A mostly helical surface that mixes acidic, basic and greasy side chains poses an awkward problem: a binder has to cover the nonpolar parts without stranding the charges beside them. Here that surface belonged to a pilus assembly protein from Mesorhizobium, possibly a single domain of it, and the binder was a nanobody. All structures and binding effects below were computed, not measured.

Target sequence: MAAQEVMANITDDVARKLRTGQLRAVDVAGTNLRDMICTKLQIIVSQDCPNQLLVDLRQYTSFADAATAGFKIQNGDVVLTKGTATQSFSVTAGAAESRNMLRVFYKWPIMTDLLAKSMGGNKTLHFASVTWQNEPFDN

Starting nanobody: QVQLVESGGGLVQAEGSLRLSCLVSGDIPSVYLLGWYRQAPGKQREFVARIFGIGRTNYADSVRGRFTISKDNSKKTLYLQMGSLQPEDTAVYYCRLLGDDQYWGQGTQVTVSS

Predicted structure:
Amino acid sequence: MAAQEVMANITDDVARKLRTGQLRAVDVAGTNLRDMICTKLQIIVSQDCPNQLLVDLRQYTSFADAATAGFKIQNGDVVLTKGTATQSFSVTAGAAESRNMLRVFYKWPIMTDLLAKSMGGNKTLHFASVTWQNEPFDN
Amino acid sequence: QVQLVESGGGLVQAEGSLRLSCLVSGDIPSVYLLGWYRQAPGKQREFVARIFGIGRTNYADSVRGRFTISKDNSKKTLYLQMGSLQPEDTAVYYCRLLGDDQYWGQGTQVTVSS
């Protein structure tokens, strides 16, 4: 199974848990969301997963607003964008019924190191995202 | 089908210690995290401690330094070592498993007398 497919499946599963209220703000605070995703992803990657995974979870006023969110590669790393502006990575669980997007980036070091050295870089980037509206769960 | 059974609760004097256990049985899935929550009378259930599948732990501020979460995979048991107990720690304590689905135990009562 390709690493991109595994990461997409994990991202979807985590998004579903957020959408249904199984995961709440306290569960994803700080580096917790990264550590949860790495629990499953480390089966196919290295124990260095927490240093290679970048996670963004935030609310949007509408799905059209979410569609203006993007990213670019700058200085060998991922930079989040919103229109022409940049954003810092952030993890904030949305309230019930809020509109959210989860973005997960993984810098794949094993195959990337071999290819990157021959091509003058160090990493290949894998990316998954999910956008949804939370169910009306209790606070 | 997963079942969680807590034990080790009881009555203890302030500054005392207790060790809670949670036996995990059944067809245990790949686990994201295991944790302890508590609910005092008239209050909402609140987070106490968790351990992720990668081994990292974290704690609520109110218990940091006094409680220690651990697991024994061979015994399929999650533990909460509680020290320096105070009356404010009085609550029903619940074990939680998050895997493909979420599971909760039935809870164990901890009462800390002054």

Numbering runs sequentially along each chain, with no antibody scheme. In the starting model, the binder's CDR1 lay against target D13, V14, K17, M36 and K40, and CDR2 covered the helix running from N32 to Q42. CDR3 met target K17, Q22 and L23, while binder Y37, R50 and R96 converged on target D27. Each variant was built on the running best and compared with it.

The first change was L33→M in CDR1, where the leucine packed against target M36. It was predicted to improve binding, and the variant became the running best. Methionine kept that contact and also reached target D27, probably because its longer, unbranched chain could span both residues.

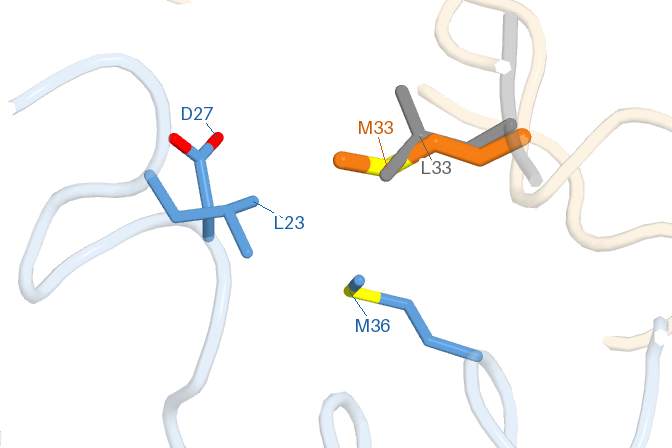
L33→M near target L23, D27 and M36, with the old side chain in gray, the new one in orange and target residues in blue. Throughout, dashed lines are the polar contacts of just the one model drawn; the description keeps to bonds found in a majority of the models.

G53→S added a side chain to a CDR2 position whose backbone hydrogen-bonded to target T39. This variant ranked far lower. The nanobody adopted a different pose, with serine bonding to target Q42 through both backbone and side chain. The original fit may have depended on glycine's small size or backbone freedom.

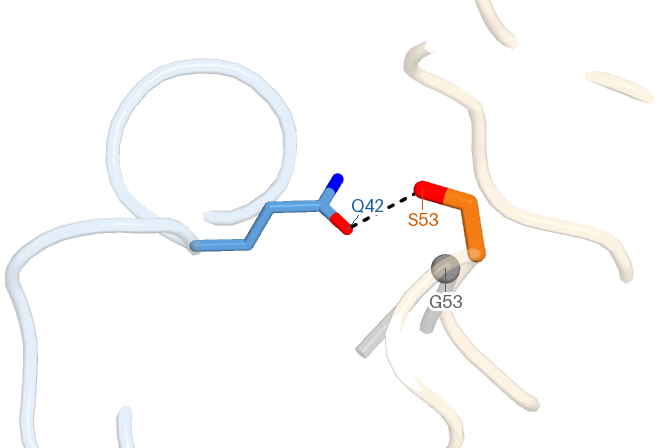
G53→S with target Q42, the old binder laid onto the new pose.

Binder Y32 hydrogen-bonded to target D13, packed against D13, V14, K17, M36 and K40, and bonded through its backbone to T39. Y32→W was predicted to impair binding. Tryptophan kept the packing and added target I10, but both hydrogen bonds disappeared, as did a salt bridge from binder D100 to target K40. Extra nonpolar surface apparently did not make up for the lost polar contacts.

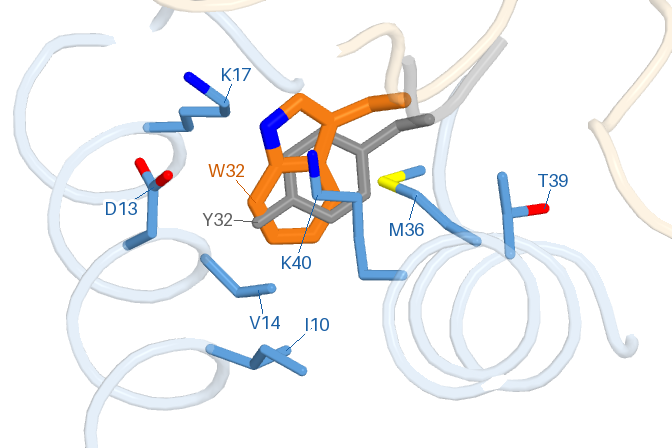
Y32→W among target I10, D13, V14, K17, M36, T39 and K40.

S30→R replaced a CDR1 serine that only grazed target K40. Predicted binding suffered badly, and the complex could not be modelled with confidence. Crowding was a plausible cause, perhaps made worse by putting a positive charge beside a lysine.

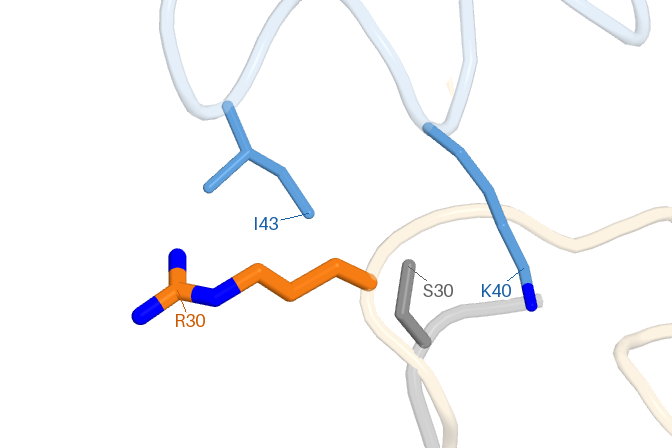
S30→R near target K40 and I43, the variant laid onto the earlier design's pose.

S30→W put a large but neutral ring at the same lightly touching position. It ranked far below the running best. Tryptophan did pack against target K40, but binder Y32 lost its packing on target D13 and V14. Bulk, which arginine and tryptophan share, seemed the common problem, here disturbing a more useful neighbor.

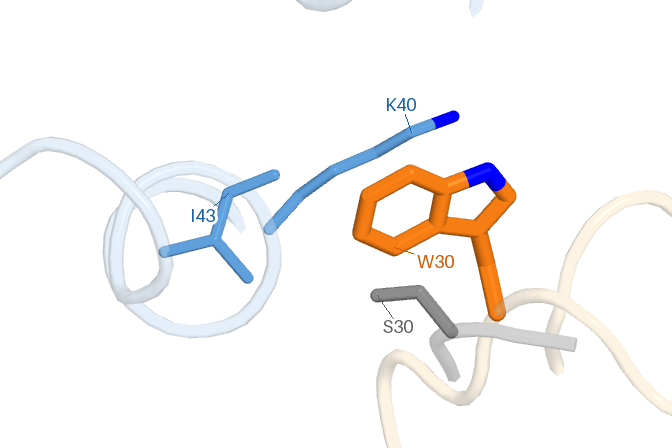
S30→W beside target K40 and I43.

In CDR2, I54→V trimmed one carbon from a side chain resting on target D35, C38 and T39. The change was predicted to impair binding severely, and no reliable pose emerged. Isoleucine's full length may have been needed against this helix, although the contacts alone did not account for so large an effect.

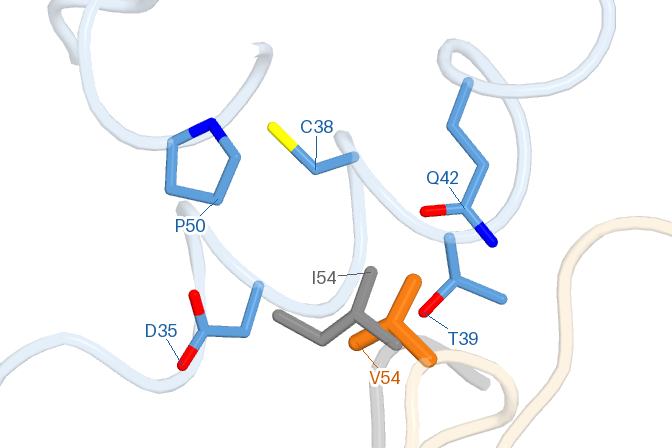
I54→V near target D35, C38, T39 and Q42, the variant laid onto the earlier design's pose.

Y32→H offered a smaller polar ring in place of the tyrosine that stretched from target M36 and K40 across to D13, V14 and K17. The ranking fell sharply. Histidine still hydrogen-bonded to D13 and gained a bond to the M36 backbone, but packed only against M36 and K40. Bonding to D13 was evidently insufficient without the wider packing.

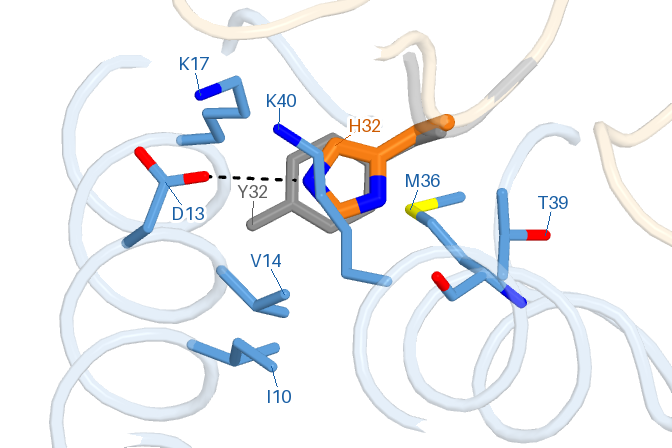
Y32→H with target D13, V14, K17, M36 and K40.

Y32→I exchanged the same tyrosine, with its D13 hydrogen bond and broad packing, for a branched hydrocarbon. A large loss of binding was predicted. Isoleucine touched only target M36 and K40, presumably being too short to reach the helix carrying D13, V14 and K17.

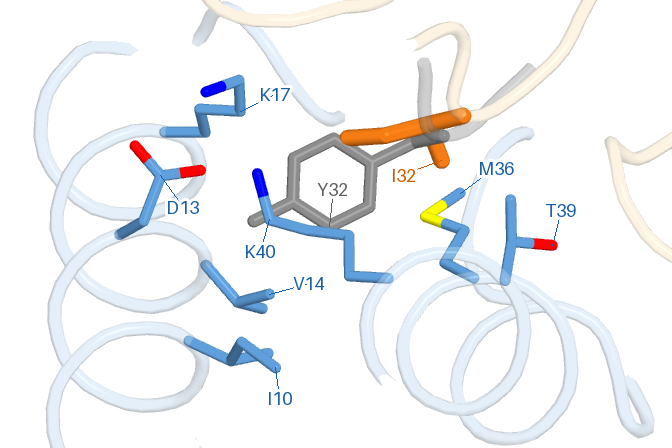
Y32→I with target D13, V14, K17, M36 and K40.

In CDR3, L98→G removed a side chain that packed against target K17 and L23. This variant ranked much lower, and its placement on the target was uncertain. Leucine suits both another leucine and the hydrocarbon stem of a lysine, so glycine probably left a gap and may also have loosened the loop.

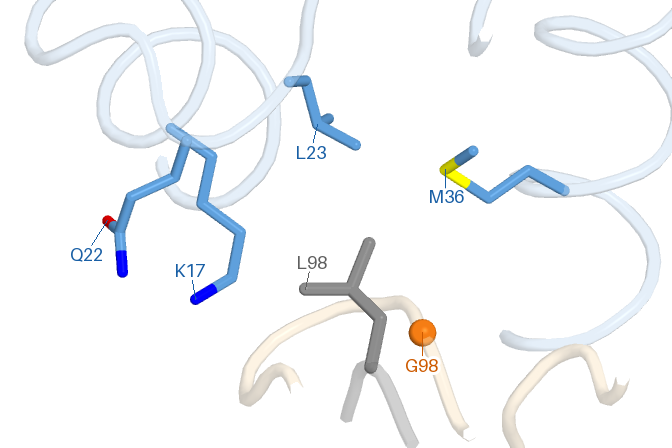
L98→G near target K17, Q22, L23 and M36.

I54→N placed an amide where isoleucine lay on target D35, C38 and T39. It was predicted to impair binding greatly and gave no dependable model of the complex. Together with valine, it suggested that this spot needed both nonpolar character and enough reach.

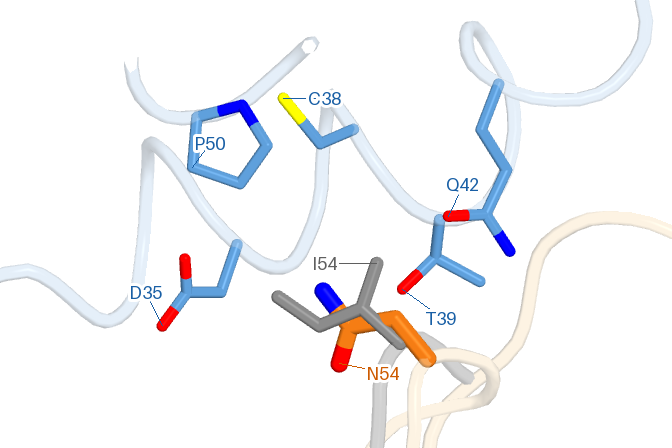
I54→N near target D35, C38, T39 and Q42, the variant laid onto the earlier design's pose.

Binder R56 in CDR2 packed against target D35, formed a salt bridge with it and hydrogen-bonded to target N32. With R56→G, the design ranked far lower. The pose changed, and the glycine backbone bonded to target Q47 instead. The arginine had probably helped fix CDR2 in position along the helix.

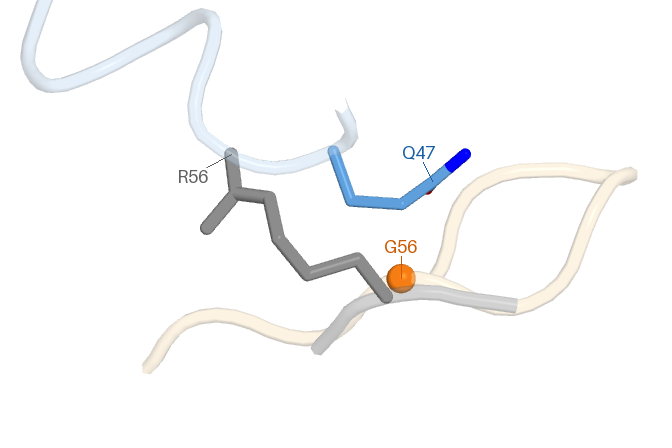
R56→G with target Q47, the old binder laid onto the new pose.

M33→D put a short acid in place of the methionine touching target D27 and M36. The predicted damage to binding was large, with no trustworthy pose. Aspartate would likely repel D27 and offer little to M36, whereas leucine and methionine both supplied neutral packing.

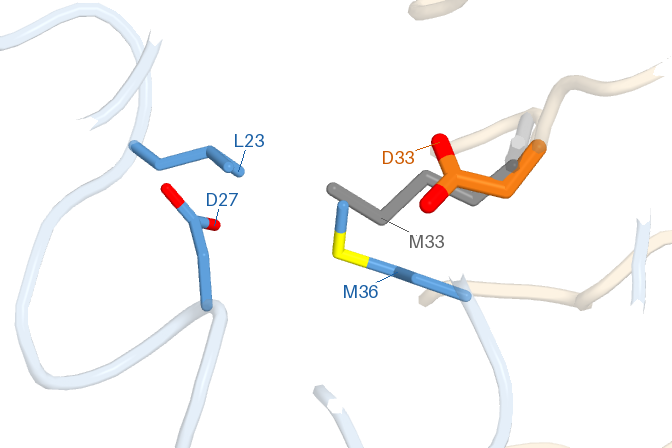
M33→D near target L23, D27 and M36, the variant laid onto the earlier design's pose.

R96→S shortened a CDR3 residue that formed a salt bridge with target D27 and hydrogen-bonded to the backbone of target Q22. The variant ranked lower. Serine made no consistent target contact, binder M33 lost its packing on D27, and binder D100 lost its salt bridge to target K40. The arginine thus appeared to support neighboring contacts as well as its own.

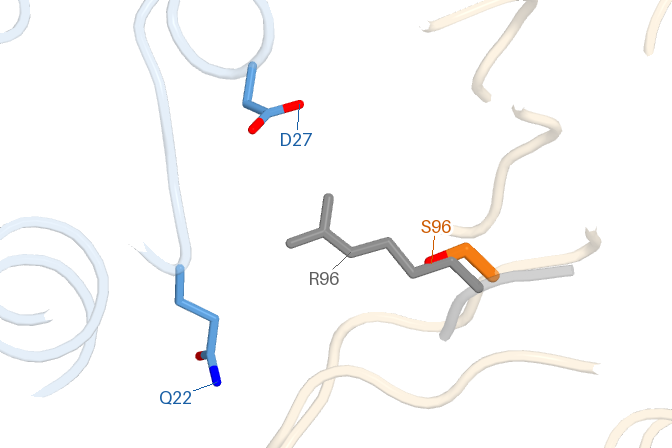
R96→S with target Q22 and D27.

R50→K kept the positive charge on a CDR2 residue that paired with target D27 and hydrogen-bonded to the backbone of target V26. It was predicted to impair binding heavily. Yet lysine made both interactions, and binder S30 gained packing against target K40. Arginine's flat guanidinium group may have offered better geometry, but the contacts did not explain the drop.

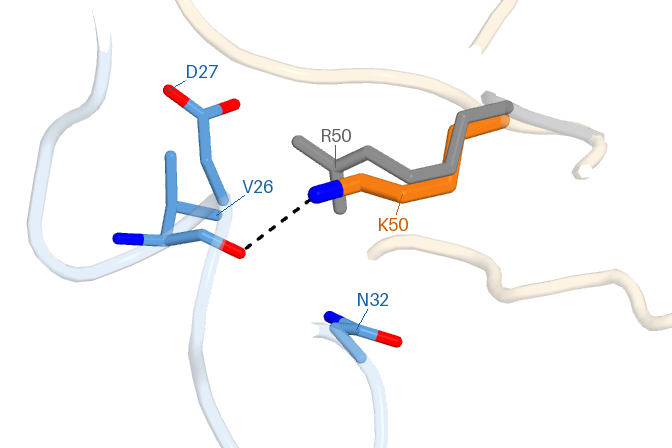
R50→K with target V26, D27 and N32.

G53→Y introduced an aromatic ring at the glycine whose backbone bonded to target T39. This design ranked far lower, and no convincing pose was found. Since even serine had shifted the binder, the likeliest reading was that the loop sat too close to the helix to accept a side chain.

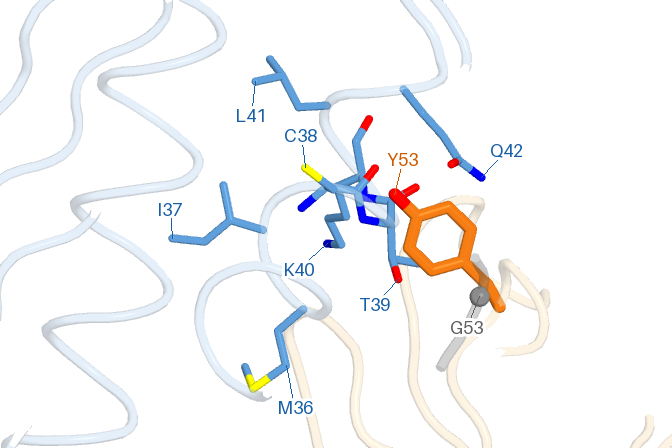
G53→Y beside the target stretch from M36 to Q42, the variant laid onto the earlier design's pose.

N58→P replaced a CDR2 asparagine that hydrogen-bonded to target N32. The change was predicted to improve binding and was carried forward in the new running best. Proline only brushed N32, while binder Q102 gained packing against target Q22. Binder R50 lost its bond to the target V26 backbone, and binder D100 lost its salt bridge to target K40. These trades did not clearly explain the gain, though proline may have stiffened the backbone in a useful shape.

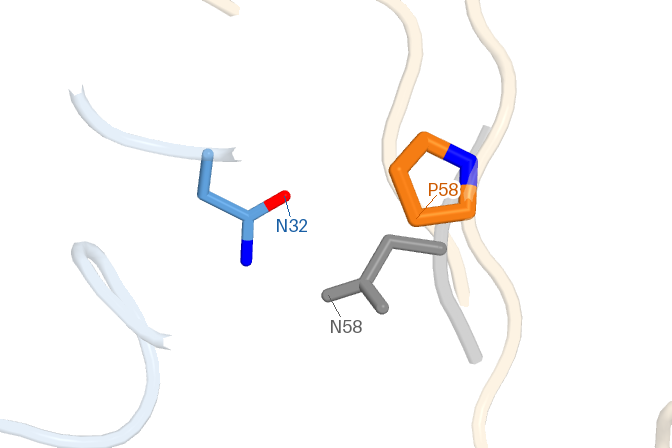
N58→P beside target N32.

On that background, Y32→L replaced the tyrosine, which still bonded to target D13 and packed against D13, V14, K17, M36 and K40. The variant ranked much lower. Like isoleucine, leucine reached only M36 and K40. Binder M33 also lost its packing on target M36, and binder D101 its hydrogen bond to target Q22. Again, a shorter side chain seemed unable to bridge the two helices.

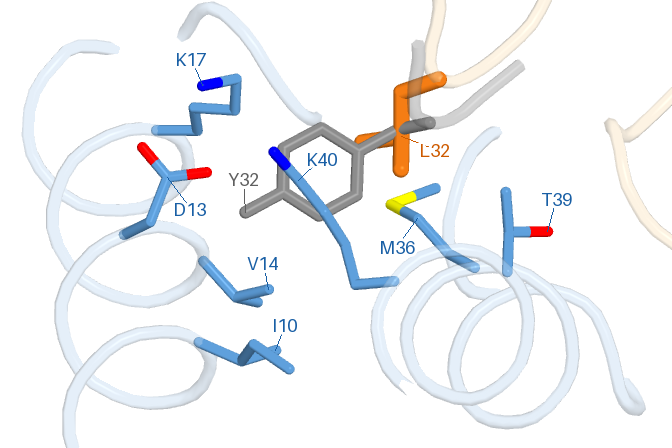
Y32→L with target D13, V14, K17, M36 and K40.

The best design overall was L33→M + N58→P. It ranked far higher than the starting nanobody, and its interface was predicted with confidence.

Final nanobody: QVQLVESGGGLVQAEGSLRLSCLVSGDIPSVYMLGWYRQAPGKQREFVARIFGIGRTPYADSVRGRFTISKDNSKKTLYLQMGSLQPEDTAVYYCRLLGDDQYWGQGTQVTVSS

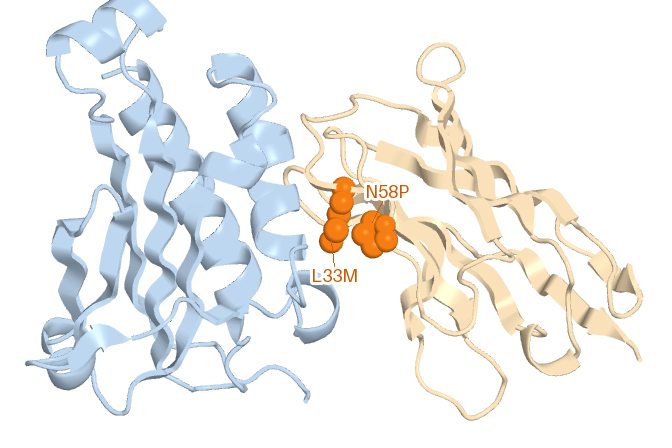
The whole final complex, with the target in pale blue, the binder in pale orange and the side chains changed by L33→M + N58→P as orange spheres.

For this target, the predictions favored tyrosine at binder position 32, long enough to span two helices and able to hydrogen-bond to target D13. They favored nonpolar packing from methionine at 33 on target D27 and M36, isoleucine at 54 on the helix around C38, and leucine at 98 on K17 and L23. The target's acids were best met by arginines, with binder R50 and R96 on D27 and binder R56 on D35. Proline was preferred to asparagine at 58. Binder Y37, F47 and F52 also contacted the target but were never varied.

The predictions argued against bulk at binder position 30, a side chain at 53, an acid at 33, and shorter residues at 32, 54, 56, 96 or 98. Even conservative changes such as I54→V and R50→K carried large predicted costs, so matching the general chemistry without matching the shape appeared insufficient here.